The target is a two-component response regulator from Cytophaga, possibly one domain of it; proteins of this family typically relay signals by accepting a phosphoryl group from a partner kinase.

Target sequence: MTVTKLNQIFLIDDDEAVNFINKIILTKTACANEIIVLQSAHRALDILSQNAQIDPDRPELIFLDINMPGMDGWEFLEKYAQLPQNYITNIKVIMLTTSVNPEHRKRAEQYKEVAGFRVKPLSMKMASEIMESYF

The site is mostly one target helix, from Glu16 to Lys28. Its greasy residues include Ala17, Val18, Phe20, Ile21, Ile24 and Ile25, with charged Glu16, Lys23 and Lys28 among them. Beside it lie Asp15 and a second patch, Pro121 to Lys125. The binder is a three-helix miniprotein of 63 residues.

Starting binder: MSEEERRARELVREEGKRDPGFAELARFIWNAVDTDPDEDEVLEQALRKLKRILAALEARRRQ

The predicted pose of the binder on its target:
Amino acid sequence: MTVTKLNQIFLIDDDEAVNFINKIILTKTACANEIIVLQSAHRALDILSQNAQIDPDRPELIFLDINMPGMDGWEFLEKYAQLPQNYITNIKVIMLTTSVNPEHRKRAEQYKEVAGFRVKPLSMKMASEIMESYF
Amino acid sequence: MSEEERRARELVREEGKRDPGFAELARFIWNAVDTDPDEDEVLEQALRKLKRILAALEARRRQ
Repeated sequence: MTVTKLNQIFLIDDDEAVNFINKIILTKTACANEIIVLQSAHRALDILSQNAQIDPDRPELIFLDINMPGMDGWEFLEKYAQLPQNYITNIKVIMLTTSVNPEHRKRAEQYKEVAGFRVKPLSMKMASEIMESYF
Repeated sequence: MSEEERRARELVREEGKRDPGFAELARFIWNAVDTDPDEDEVLEQALRKLKRILAALEARRRQ
């Protein structure tokens, strides 16, 4: 069986250095045709809201950071959950964060939209595990 | 040339457009993450180095 290759992955993180490294890891893993880096949760939500009305362009996997200026990862999830369910139900959201606070993992478990919670860094091993677990 | 090496060269070229230091770091990370059993440590060190490069570039831009 060939390795599944996604159409789009969203990297939602305001940290340019993290985005740089994660893009390298995902590119080397060869798990997607396109990796969309979004440094703003607001921008990411705008794109998803527009696409939900048209339906041909959706990511299959979102990596979501918690700590971002303006709209943080939790505020993103609250608004993301309001999008049409038929659009978001097949998108896998993985929270990817530096947080070692166990309350953050417990909180993430309250969101049905969240498929997983992983602590940075995103390694080749972690990327492969995610692909095997969810795709 | 392998497909993986082609992807590596394209990525390194694109990152080098911003700064030669990014190309060097991208190639280093690319090569190290398959071969170093301590991948997480390599990535955390790379992150710290990249943040210093980005801070230096920002400081120069403001001058």

Structures and outcomes alike are computed, resting on a model's judgement of the interface; nothing here is measured. Each mutant is compared with the best design so far, which at first is the starting binder.

## Mutant 1: positions 25, 29 and 46

What happens when helix 2 takes L25M and I29V while helix 3 takes A46Y?

Computed binding goes down sharply, and the starting binder stays the best design so far. There, Leu25 rests on the target's Phe20, Ile29 on Ile24, and Ala46 only grazes Ile21. The model finds no placement of the mutant it trusts, so no new contacts can be read. Bulky Tyr46 may crowd the interface, but the three mutations are not separated.

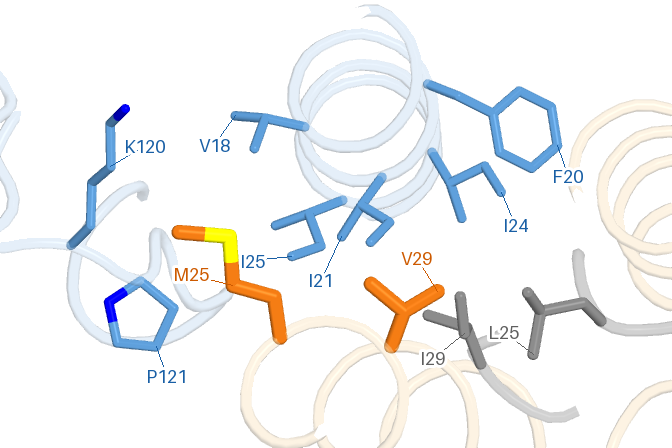
L25M and I29V near the target's Phe20, Ile21 and Ile24, with old side chains gray, new ones orange and target residues blue. The close-ups each come from a single predicted structure, whose polar contacts are dashed; some don't hold up in repeat predictions, and the text doesn't count them.

## Mutant 2: positions 18, 40 and 47

Can R18Q on helix 1 be combined with D40M and L47I on helix 3?

The set is predicted to be very damaging and is not kept. Before it, Arg18 forms a salt bridge with the target's Glu16, Asp40 sits against Pro121, and Leu47 covers Ala17, Val18 and Ile21. Afterward the binder's position is too uncertain to interpret. Neutral Gln18 cannot form that salt bridge, which may be part of the cost.

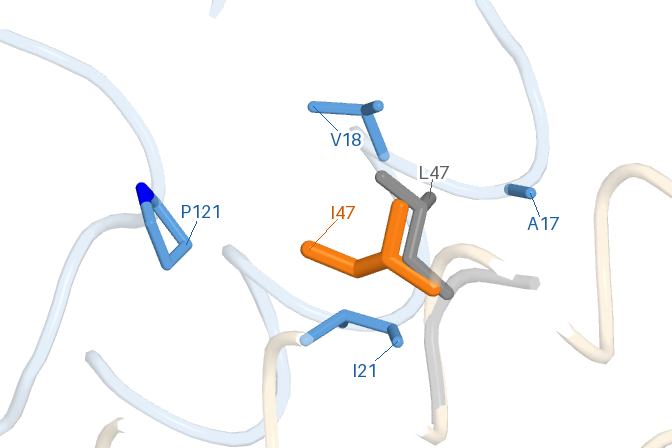
L47I beside the target's Ala17, Val18 and Ile21.

## Mutant 3: positions 4, 30 and 40

How does the binder fare with E4Y on helix 1, W30T on helix 2 and D40F on helix 3?

The modelled interaction gets much weaker, so the starting binder still leads. It uses Glu4 for a salt bridge with the target's Lys28, Trp30 to cover Thr27 and Lys28 while its backbone hydrogen-bonds to Lys28, and Asp40 to touch Pro121. No reliable arrangement emerges for the mutant. One likely factor is that Thr30 offers far less surface than Trp30.

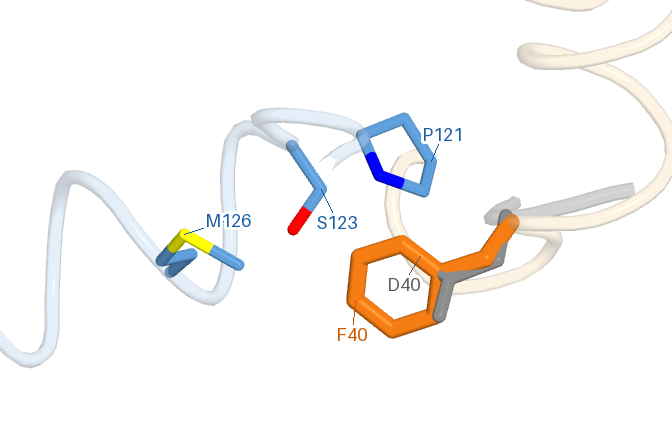
D40F near the target's Pro121 and Ser123.

## Mutant 4: positions 7, 29 and 33

What do R7Q on helix 1 and I29W with V33S on helix 2 do together?

They are predicted to destabilize the complex severely, and they are dropped. Arg7's side chain had hydrogen-bonded to the target's backbone at Thr27 and Lys28; Ile29 had met Ile24, and Val33 had met Ile25, Lys28 and Met124. The model cannot place this mutant with confidence. Small, polar Ser33 probably suits that greasy pocket less well than Val, though its share of the loss is unknown.

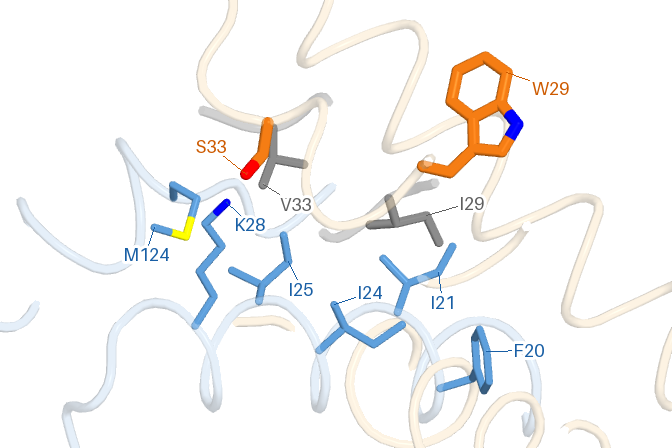
I29W and V33S laid onto the earlier design's pose, near the target's Ile24, Ile25, Lys28 and Met124.

## Mutant 5: positions 30, 33 and 40

Suppose the replacements are larger or still aromatic: W30Y and V33M on helix 2, D40L on helix 3. What then?

This combination is computed to be highly unfavorable, leaving the best design so far unchanged. The original Trp30 covers the target's Thr27 and Lys28, Val33 reaches Ile25, Lys28 and Met124, and Asp40 lies on Pro121. What replaces those contacts is unclear, because the mutant's pose is not dependable. Longer Met33 may fit poorly where Val sat.

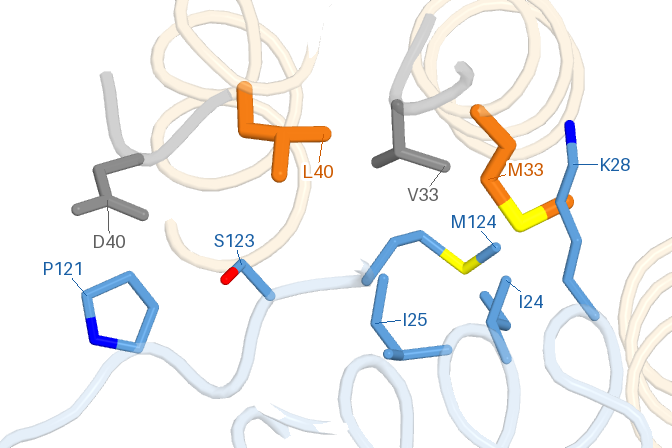
V33M and D40L laid onto the earlier design's pose, near the target's Ile25, Lys28, Pro121 and Met124.

## Mutant 6: positions 7, 15 and 33

Does helix 1 accept R7D and E15W while helix 2 takes V33T?

Computed binding drops a long way, and the mutant is set aside. Trp15 keeps Glu15's contact with the target's Phe20 and adds Glu16, while Thr33 gains a hydrogen bond to Lys28 but loses Ile25. Asp7, however, no longer hydrogen-bonds to the backbone of Thr27 and Lys28, and only brushes Thr27. Glu4's salt bridge with Lys28 goes too. Losing these polar anchors plausibly outweighs the gains.

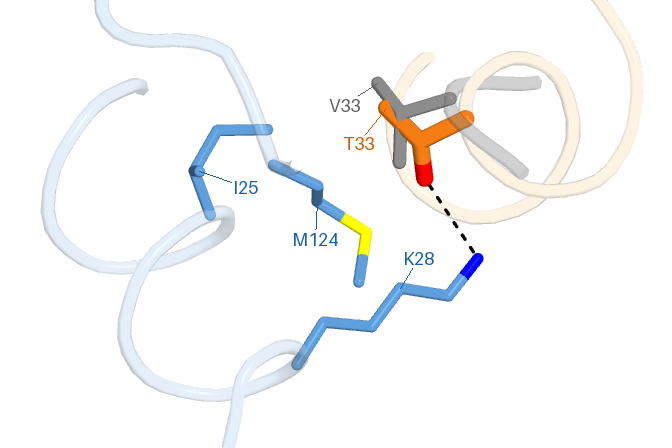
V33T near the target's Ile25, Lys28 and Met124.

## Mutant 7: positions 18, 22 and 26

What follows from R18E on helix 1 with F22L and A26M on helix 2?

The modelled interaction gets weaker, plainly though not drastically, and the starting binder remains in front. Leu22 still covers the target's Phe20, and Met26 turns Ala26's slight touch into firm contact with Phe20 and Ile24. At position 18, the salt bridge with Glu16 disappears. A negative Glu there would be expected to repel Glu16, a reasonable contributor to the decline.

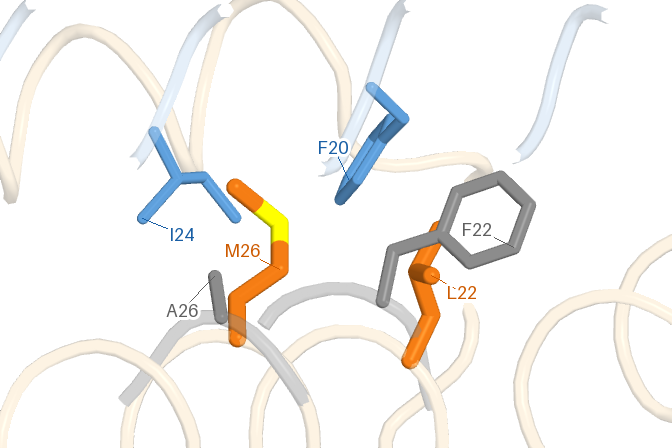
F22L and A26M around the target's Phe20 and Ile24.

## Mutant 8: positions 11 and 50

How do L11I on helix 1 and L50A on helix 3 change the prediction?

Computed binding goes up, and this pair becomes the best design so far. Ile11 keeps Leu11's contact with the target's Thr27 but loses Ile24; Ala50 keeps Ala17 but gives up Phe20. Val33 also loses its contact with Lys28. The contact list shrinks, so it does not explain the gain, and the pair cannot be divided into its parts.

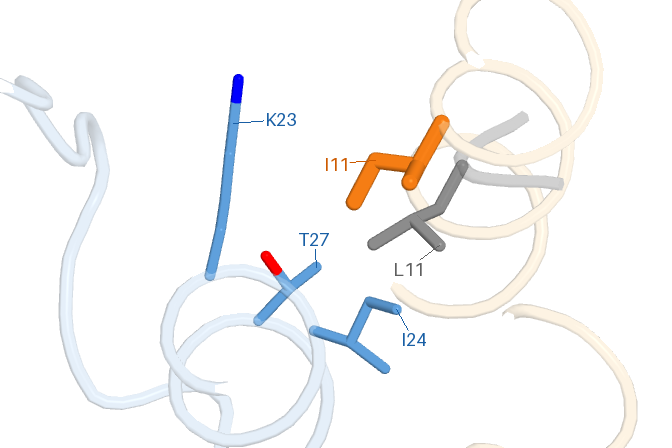
L11I near the target's Lys23, Ile24 and Thr27.

## Mutant 9: positions 46 and 54

Can helix 3 of the new best carry A46P and L54T?

The two mutations are predicted to be very damaging, and neither is carried forward. Ala46 had barely met the target's Ile21, whereas Leu54 had covered Glu16 and Ala17. No trustworthy pose is left to compare. Proline commonly disrupts a helix, so Pro46 may disturb the binder itself, although Thr54 also gives up greasy surface.

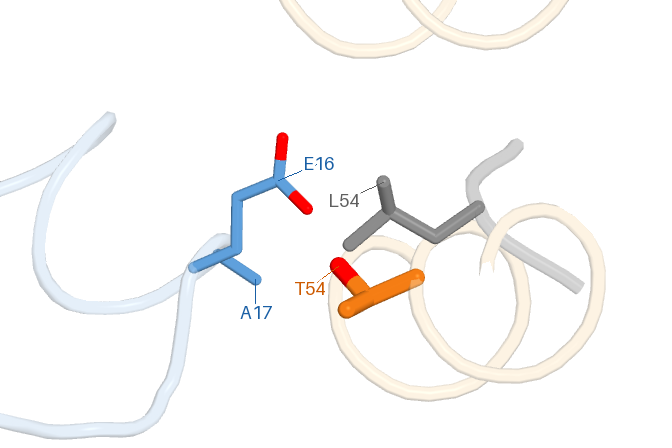
L54T beside the target's Glu16 and Ala17.

## Mutant 10: positions 22, 26 and 54

What if helix 2 takes F22L and A26V, and helix 3 takes L54I?

Together they are predicted to be advantageous, and all three are kept in the best design so far. Leu22 stays on the target's Phe20, Val26 adds Ile24 to Ala26's contact with Phe20, and Ile54 keeps Glu16 and Ala17. Ala50 regains Phe20, while Leu47 loses Ile21 and Glu58 comes near like-charged Glu16. Compact greasy side chains seem to suit this greasy surface.

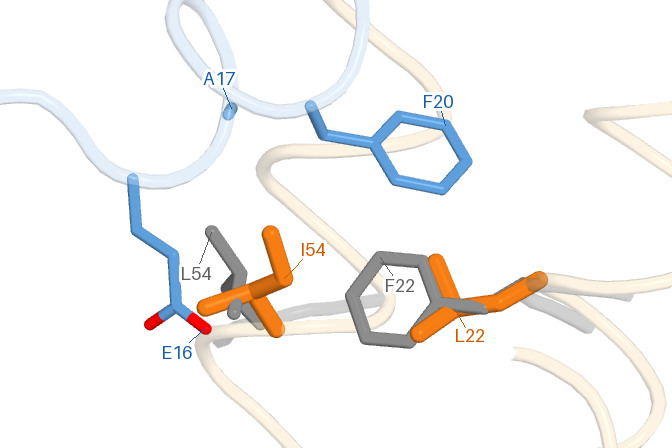
F22L and L54I near the target's Glu16, Ala17 and Phe20.

## Mutant 11: positions 8, 26 and 44

Does A8K on helix 1 work alongside V26A on helix 2 and E44R on helix 3?

Computed binding goes up, so the trio joins the best design so far, and position 26 is Ala again. Ala26 retains Val26's contacts with the target's Phe20 and Ile24. Neither Lys8 nor Arg44 touches the target steadily. Elsewhere, Arg7 gains hydrogen bonds to the backbone of Thr27 and Lys28, and Ile11 gains Lys23; these may support the rise, but which mutation matters is unresolved.

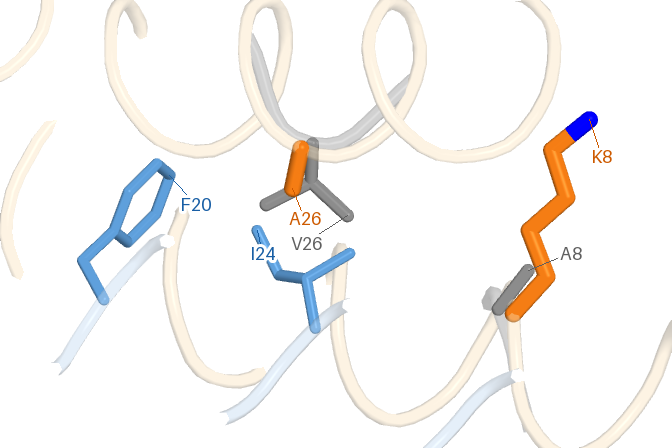
A8K and V26A, with the target's Phe20 and Ile24.

## Mutant 12: positions 30, 54 and 58

Where do W30Y on helix 2 and I54K with E58A on helix 3 lead?

The set is computed to be unfavorable, by a plain margin, and is left out. Tyr30 keeps its backbone hydrogen bond to the target's Lys28 but trades Thr27 for Ile24. Lys54 holds Glu16 and Ala17 and adds Phe20, and Ala58 removes the like charge near Glu16. Yet Arg18 loses its salt bridge with Glu16, and Arg7 loses its bond to Lys28's backbone. Those polar losses may explain the drop.

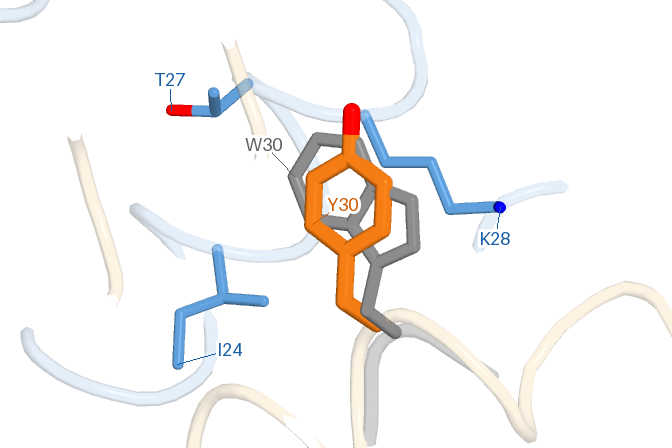
W30Y near the target's Ile24, Thr27 and Lys28.

## Mutant 13: positions 30, 40 and 47

And if W30Q on helix 2 meets D40F and L47W on helix 3?

The complex is predicted to be strongly destabilized, so the best design so far stands. It has Trp30 on the target's Thr27 and Lys28, Asp40 on Pro121, and Leu47 on Ala17 and Val18. The mutant yields no pose firm enough to read. Gln30 lacks Trp's broad aromatic surface, and Trp47 is much bulkier than Leu; either could hurt.

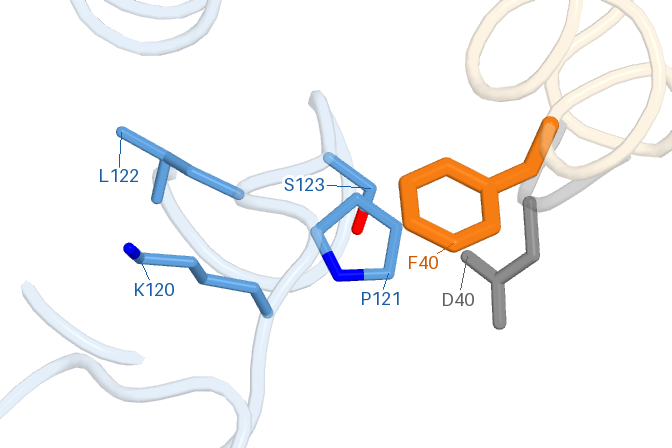
D40F laid onto the earlier design's pose, near the target's Pro121, Leu122 and Ser123.

## Mutant 14: positions 11, 18 and 40

What do I11Y and R18Y on helix 1 do when joined by D40H on helix 3?

The modelled interaction gets far weaker, and the mutant is rejected. Tyr11 actually keeps the target's Lys23, Ile24 and Thr27. But Tyr18 has no steady contact where Arg18 had a salt bridge with Glu16, and His40 no longer meets Pro121. Arg7 also loses its hydrogen bond to Thr27's backbone. The missing charge pair at 18 is a plausible part of the cost.

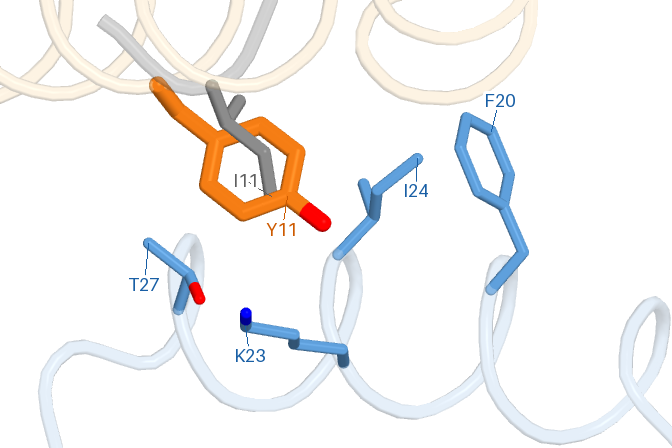
I11Y near the target's Lys23, Ile24 and Thr27.

## Mutant 15: positions 22, 26 and 51

Will helix 2 take L22M and A26Y while helix 3 takes K51H?

Computed binding goes down, and the best design so far is retained. Met22 still covers the target's Phe20, and Tyr26 still meets Phe20 and Ile24. His51 swaps Lys51's salt bridge with Asp15 for a hydrogen bond. Meanwhile Glu4 loses its salt bridge with Lys28, and Arg7 loses both backbone hydrogen bonds. Bulky Tyr26 might disturb these neighbors, but that is unproven.

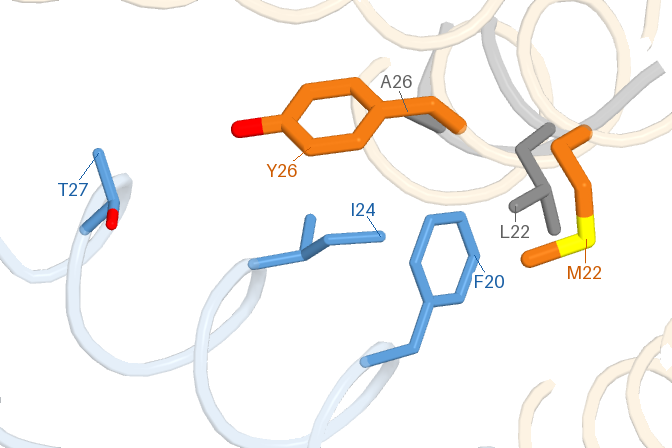
L22M and A26Y near the target's Phe20, Ile24 and Thr27.

## Mutant 16: positions 15 and 51

What if charges are reversed at two places, E15K on helix 1 and K51E on helix 3?

The pair is predicted to be tolerated: binding is about level, so the best design so far is not replaced. Lys15 keeps Glu15's contact with the target's Phe20. Glu51 loses both the salt bridge with Asp15 and the contact with Ala17, placing like charges close together. That should be costly, and the contacts do not show what offsets it.

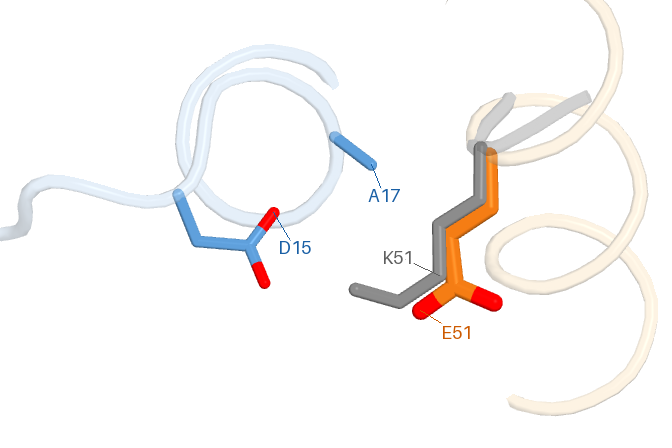
K51E near the target's Asp15 and Ala17.

## The overall best

The best design overall is mutant 11, predicted to be far better than the start. It carries A8K, L11I, F22L, E44R, L50A and L54I.

Final binder: MSEEERRKREIVREEGKRDPGLAELARFIWNAVDTDPDEDEVLRQALRKAKRIIAALEARRRQ

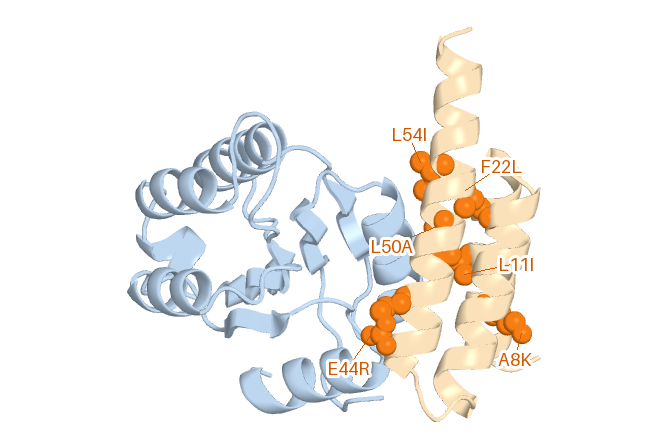
The whole final complex, target pale blue and binder pale orange, with side chains that differ from the start as orange spheres.

## What this target wants from a binder

The predictions favor greasy side chains over the target's helix: Ile at 11 and 54, Leu at 22, 25 and 47, small Ala at 26 and 50, and Ile at 29. Val33 and Leu43 extend this surface toward Pro121 and Met124. Position 26 also accepts Val in one improved set.

Around that core, the favored design keeps Glu4 and Asp34 for Lys28, Arg18 for Glu16, and Arg7 for the backbone of Thr27 and Lys28. Trp30 covers Thr27 and Lys28; every set replacing it falls. Asp40 beside Pro121 is likewise best left alone, since Met, Phe, Leu and His all appear in losing sets.

The predictions advise against removing Arg18's positive charge, changing Val33, or placing Pro or Tyr at 46. Lys51 is less clear: His appears in a losing set, but Glu is tolerated alongside E15K. Nearly all these mutations were tested in groups, so each lesson is a lean, not a proof.